# Mutations in a minibinder against a Bacillus DUF1653 protein

The target was a DUF1653 domain-containing protein from Bacillus.

Target sequence: MRVKDLILNQFTKGKKYEITHYDEDNGFTKYKGAVEAIDSTSIFVIVYECDGEKDEGSTWIHWREIDAIEEIE

Starting minibinder sequence: GPSVNLRTFEDVLDLGVAFVRENFPDVLAPDAKLRFILKIDGYRLTLILKPDDPNRADVPVTIVIDDDTLELGLDGVTVRFNILPQ

Backbone model:
């Protein structure tokens, strides 16, 4: 089992997660959101909180850019 | 080493909890409610078991995984498993 598969396999569509995203240009961002889609490398997250602030948005996060994951609720 | 069937993250989580209970029997209460954080550092992962008990410390289980093996570690104790074909 590859690390990519382990990371992506833990997500269930519709469930909520706290995801720490690391991007070289922007550093760490902590999202709360629901995973709406999963492709071979990435998750599509519908965000309701960004770095502790209420937010509305969506983003694709590549598995290599995921620093930490916690299922919430 | 022993063999395991790993299909989902929940299988890895269950294996991590069992590893701690078998090798460190006093660390987790028998029916402890746990939260989990997965920290990711390339090919090295840390599964943090978070007891719902303020008197117990978090338990950072290290995971090293490749296509056909998984190694769990805590406090200098390691166990290596062969991952059964999917």

All structures and binding outcomes described here were predicted by computer, not measured.

## L38Y+I65Y

The double mutation L38Y+I65Y ranked far lower than the starting design. Binder Leu38, in the first strand, had formed a backbone hydrogen bond with target Ile69, while binder Ile65, in the third strand, had rested against target Met1. With both tyrosines present, the binder could not be placed reliably on the target. The larger rings may have crowded the interface, although neither mutation could be blamed individually.

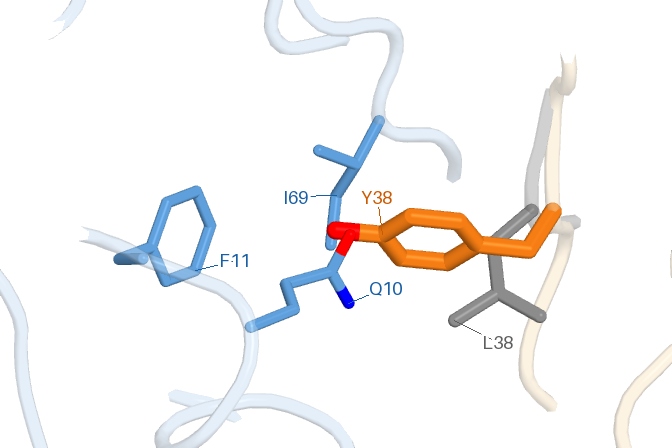
L38Y overlaid on the earlier design's pose, with the old side chain in gray, the new one in orange and target Gln10, Phe11 and Ile69 in blue. Throughout, dashed lines are the polar contacts of just the one model drawn; the description keeps to bonds found in a majority of the models.

## D67V

With D67V, predicted binding was much weaker than for the starting design. The binder's Asp67 lay in a loop whose backbone hydrogen bonded to that of target Met1, and the valine variant had no well-defined bound arrangement. Valine retains the same backbone groups, so the cause may have been the loss of negative charge, or a branched side chain that distorted the loop.

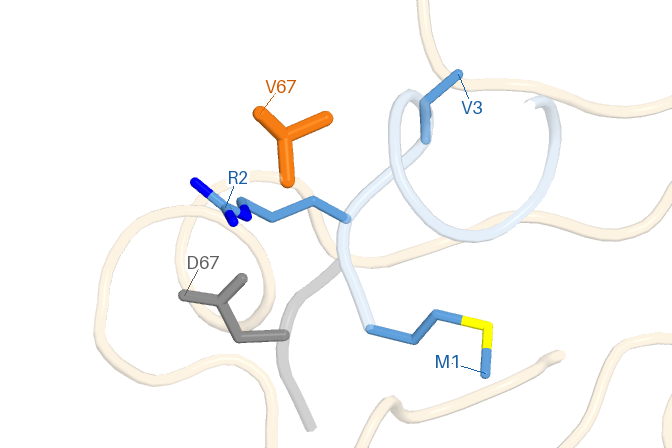
D67V superimposed on the earlier design's pose, beside target Met1, Arg2 and Val3.

## R7K

R7K left predicted affinity essentially unchanged, and the starting design was retained. At this binder loop position, arginine and lysine alike only grazed target Met1 and Asn9. Exchanging one long, positive side chain for another at the margin of the interface apparently mattered little.

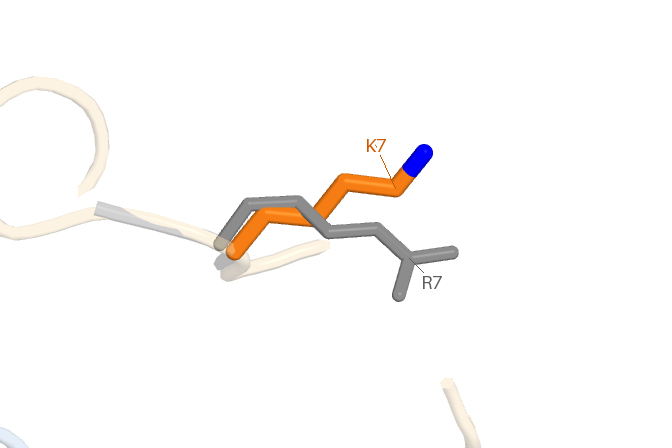
R7K in the binder, with no target residue near enough to be shown.

## I37V

I37V ranked higher than the starting design and was carried forward. Both isoleucine and valine at this position in the binder's first strand lay against target Glu70. Elsewhere, binder Lys39 gained close contact with its salt-bridge partner, target Asp67, and binder Leu45 reached target Val3. Valine keeps the branching that suits a strand but is one carbon smaller, which may have let the binder settle more closely against the target.

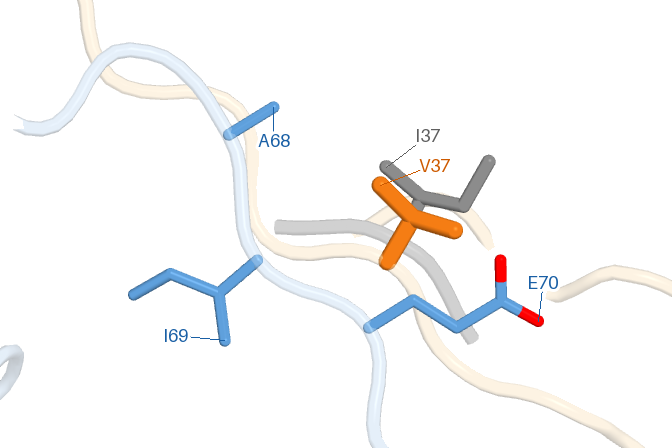
I37V alongside target Ala68, Ile69 and Glu70.

## I40R

Introduced into the I37V design, I40R was expected to reduce affinity sharply. In the starting complex, Ile40 of the binder's first strand had nestled among target Ile7, Ile66, Asp67 and Ile69 and shared a backbone hydrogen bond with that aspartate. The arginine variant yielded no dependable model of the complex. A site lined largely by isoleucines probably offered neither room for a long side chain nor compensation for burying its charge.

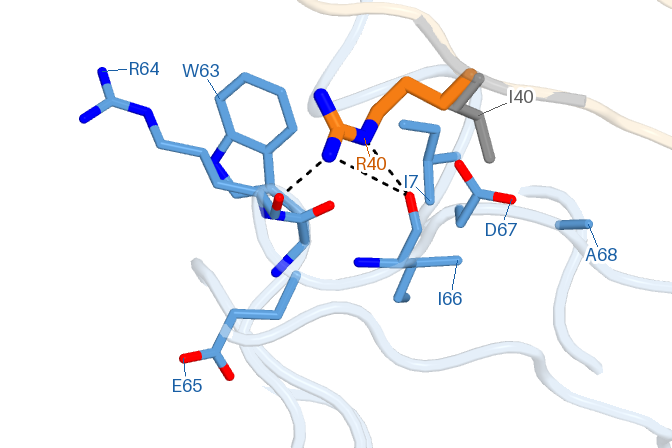
I40R with target Ile7 and the stretch from Trp63 to Ala68.

## G16I

Predicted affinity was lower with G16I than with I37V alone. Neither glycine nor isoleucine at this position in the binder's first helix made a lasting contact with the target. However, binder Phe9 gained contact with target Asn9 and binder Val12 with target Met1, while binder Lys39 lost its packing against target Asp67. The added bulk may have shifted the helix and thereby disturbed the interface indirectly.

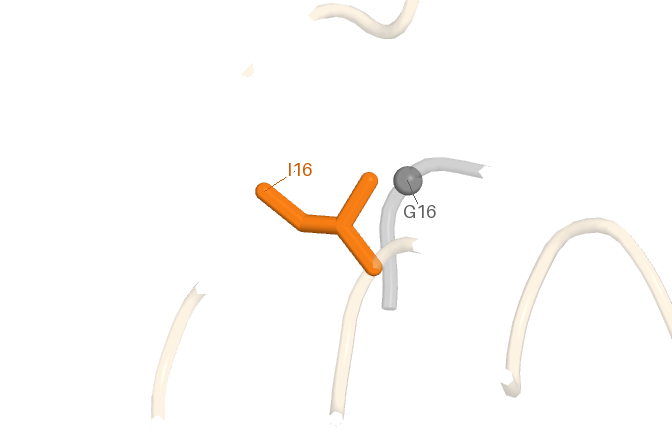
G16I in the binder, with no target residue within drawing distance.

## F9Y+Y43D

F9Y+Y43D strengthened predicted binding, and both mutations joined I37V in the best design so far. In the binder's first helix, Tyr9 lay against target Leu6 and Gln10, as phenylalanine had. In a binder loop, Tyr43 had leaned on target Val3, which Asp43 scarcely reached, and binder Leu45 lost contact with target Leu6. Tyrosine preserves the aromatic ring and adds a hydroxyl, which could suit a partly polar surface. The contacts did not explain the gain, however, and this variant alone could not apportion it between the mutations.

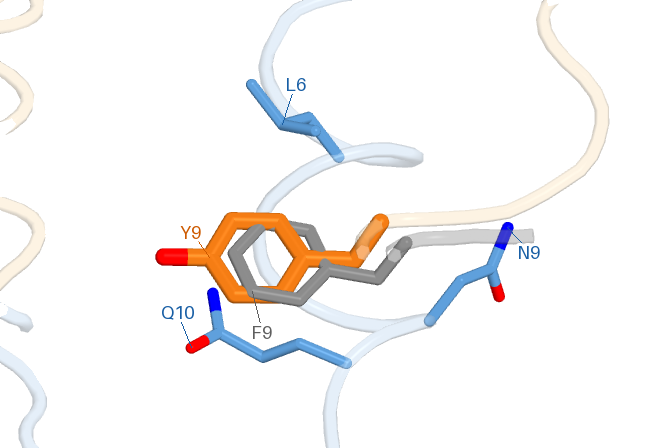
F9Y next to target Leu6, Asn9 and Gln10.

## Y9F

The reversion Y9F, which left binder Asp43 in place, ranked lower than the best design so far. Binder Phe9 still touched target Leu6 and Gln10 and added a backbone-mediated hydrogen bond to target Asn9, but binder Asp67 lost its backbone bond to target Met1. This comparison isolated position 9 and showed that the predictions preferred tyrosine in this background, so Tyr9 stayed. No specific bond from its hydroxyl accounted for the preference.

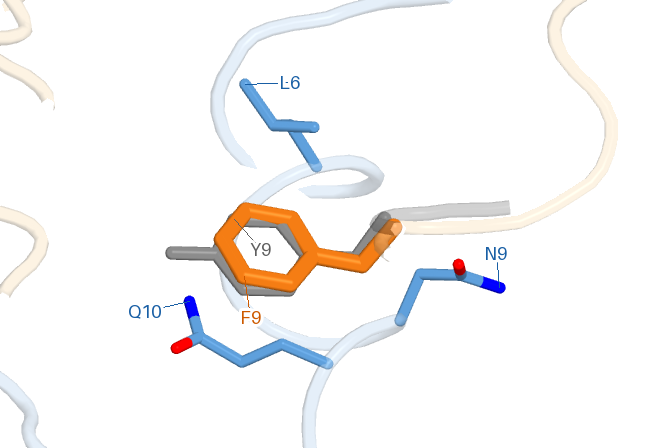
Y9F facing target Leu6, Asn9 and Gln10.

## I40N+I65F

I40N+I65F gave weaker predicted binding and was not kept. Binder Asn40 preserved the packing against target Ile7 and Asp67 and the backbone bond to the latter, but traded packing against target Ile66 for hydrogen bonds to the backbone of target Trp63 and Ile66. Binder Phe65 touched target Met1 and Val3, as Ile65 did in the best design so far, and also reached target Leu6.

Elsewhere, binder Leu38 and Leu45 gained contact with target Leu6, and Leu45 also met target Ile7, while binder Asp67 lost a salt bridge with target Arg2. That loss, or the cost of drawing a polar amide out of water into a hydrophobic site, may have outweighed the new contacts. The effects of the two mutations could not be separated.

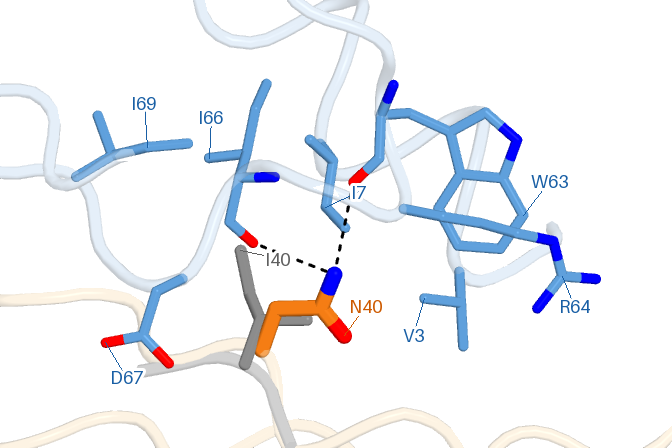
I40N among target Val3, Ile7, Trp63, Arg64, Ile66, Asp67 and Ile69.

## L45E

Predicted affinity was far lower after L45E. In the best design so far, Leu45 of the binder's second strand touched target Val3, whereas the glutamate variant had no credible placement on the target. A carboxylate is costly to bury without a partner, and the nonpolar helical face formed by target Val3, Leu6 and Ile7 probably offered it none.

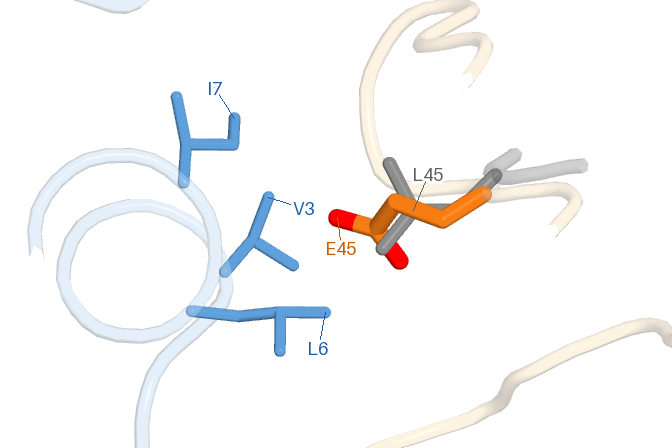
L45E opposite target Val3, Leu6 and Ile7.

## N55D

The N55D variant ranked about level with the best design so far and was not adopted. This binder loop residue had no persistent contact with the target as either asparagine or aspartate. The added charge presumably sat too far from the interface to matter.

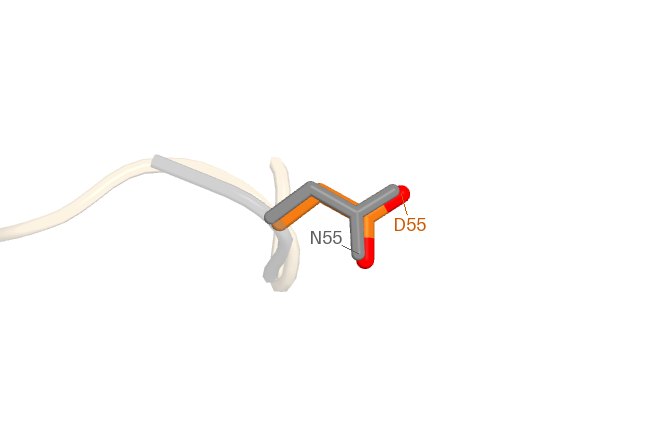
N55D in the binder, with no target residue close enough to appear.

## Y9Q+V37T

Together, Y9Q+V37T made predicted binding much weaker. Binder Gln9 stayed against target Gln10 but lost the contact that tyrosine had made with target Leu6. Binder Thr37 hydrogen bonded to target Glu70 in place of valine's packing. New contacts arose between binder Leu6 and target Met1, binder Leu38 and target Gln10, and binder Leu45 and target Leu6, but evidently did not compensate. Both mutations replaced nonpolar surface with polar groups, so lost packing was a plausible cause, although the share of each remained unknown.

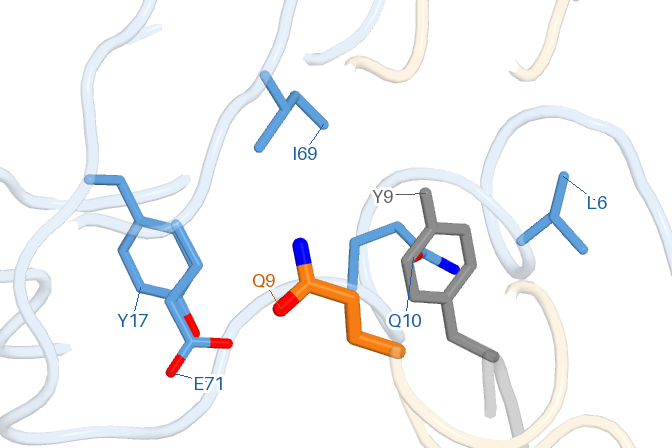
Y9Q with target Leu6, Gln10, Tyr17, Ile69 and Glu71.

## L38R

L38R ranked far below the best design so far. The backbone of binder Leu38 had paired with that of target Ile69, and with arginine no bound position could be assigned with confidence. Although that contact ran through the backbone, the side chain clearly mattered to the prediction. A larger, more polar group may have fitted poorly near target Ile7 and Ile69 and held the strands apart, which would also agree with the earlier variant containing Tyr38.

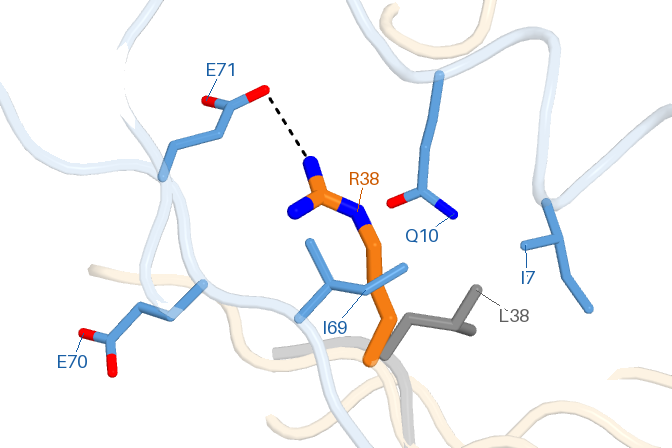
L38R near target Ile7, Gln10, Ile69, Glu70 and Glu71.

## D67L

D67L was expected to reduce affinity greatly. In the best design so far, binder Asp67 made both a backbone hydrogen bond with target Met1 and a salt bridge with target Arg2. The leucine variant left the geometry of the complex uncertain. Since leucine lacks valine's branching next to the backbone yet fared similarly, the likelier shared cause was the replacement of a carboxylate by a hydrophobic group beside the target's arginine.

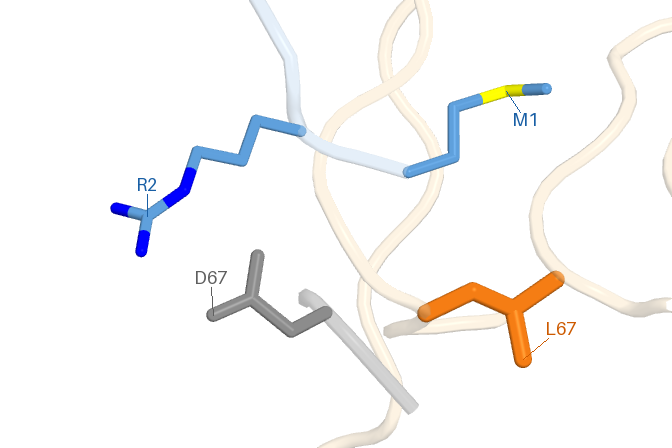
D67L placed on the earlier design's pose, next to target Met1 and Arg2.

## L38H+I40Y

Predicted binding was far weaker for L38H+I40Y. Binder Leu38 and Ile40 had supplied the backbone bonds to target Ile69 and Asp67, respectively, and Ile40 had also fitted against target Ile7, Ile66 and Asp67. No trustworthy complex emerged once both were replaced. Rigid rings bearing polar groups may have obstructed the strand pairing, in keeping with the other variants at these positions, but either mutation could have been responsible.

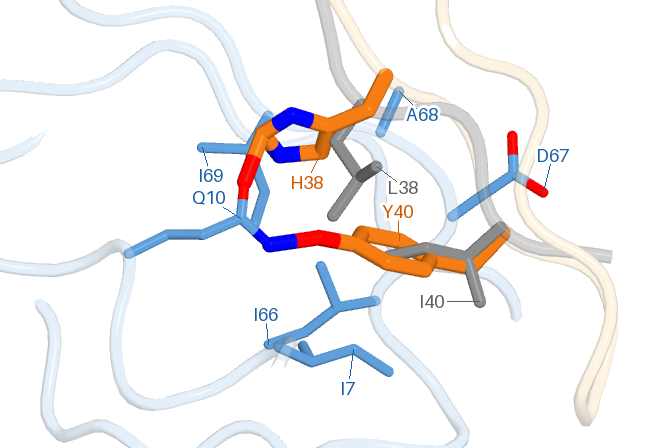
L38H+I40Y with target Ile7, Gln10 and the stretch from Ile66 to Ile69.

## L6V

Predicted affinity was higher with L6V, and the mutation was kept. The binder's Leu6, in the loop before the first helix, had only brushed target Met1, whereas Val6 sat against it. Binder Asp67 lost its backbone hydrogen bond to that methionine but retained the salt bridge with target Arg2. The more compact side chain may have fitted the target's N-terminus well enough to offset the lost bond.

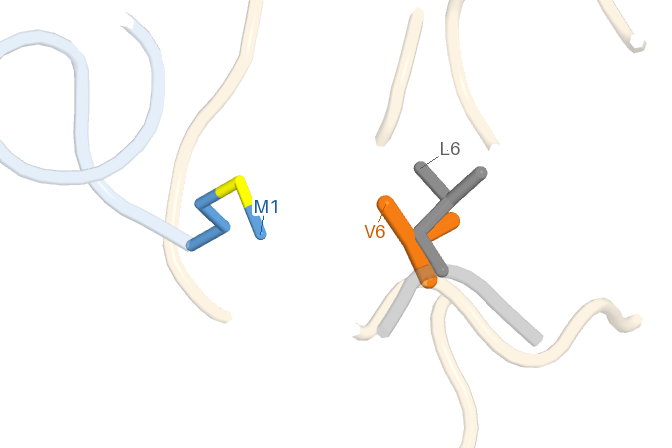
L6V in the binder beside target Met1.

## The final design: L6V+F9Y+I37V+Y43D

The best design overall carried L6V+F9Y+I37V+Y43D. It ranked far higher than the starting design, and its interface was predicted with confidence.

Final sequence: GPSVNVRTYEDVLDLGVAFVRENFPDVLAPDAKLRFVLKIDGDRLTLILKPDDPNRADVPVTIVIDDDTLELGLDGVTVRFNILPQ

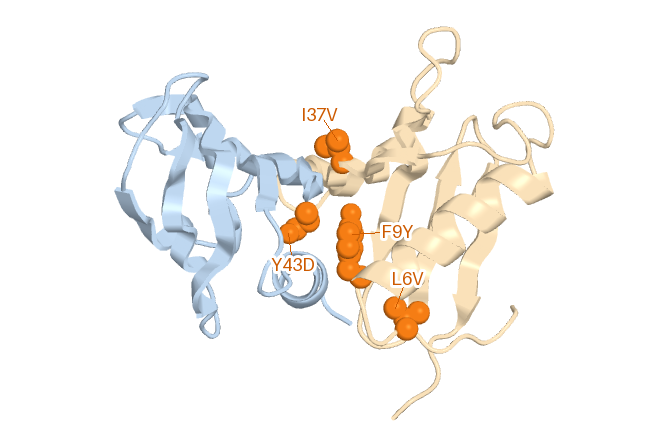
The whole final complex, with the target in pale blue, the binder in pale orange and the side chains of L6V+F9Y+I37V+Y43D as orange spheres.

## What the predictions favored

The predictions favored a binder whose first strand paired with the target's strand, through backbone bonds from binder Leu38 to target Ile69 and from binder Ile40 to target Asp67. Aliphatic side chains were preferred at both positions, with Ile40 occupying the site between target Ile7, Ile66 and Ile69. Along the same binder strand, positive Arg35 and Lys39 formed salt bridges with target Glu70 and Asp67, although neither was varied, and valine was preferred to isoleucine at position 37.

Against the target's N-terminal helix, the favored surface was mainly hydrophobic: binder Tyr9 against target Leu6 and Gln10, binder Val12 against target Leu6, and binder Leu45 against target Val3. Target Met1 was held by binder Val6 and Ile65 and the backbone of binder Asp66, while the negative charge of binder Asp67 complemented target Arg2. Binder Asp43 was carried along without a demonstrated benefit of its own.

The predictions argued against arginine at binder positions 38 and 40, glutamate at 45, hydrophobic replacements at 67 and the bulk of isoleucine at 16. Double mutants also cautioned, less directly, against rings at 38 and 40 and against glutamine at 9, threonine at 37 or asparagine at 40. Additional contacts did not by themselves raise predicted affinity, and the favored designs were those that refined side-chain fit while preserving the strand pairing, its hydrophobic surroundings and the flanking salt bridges.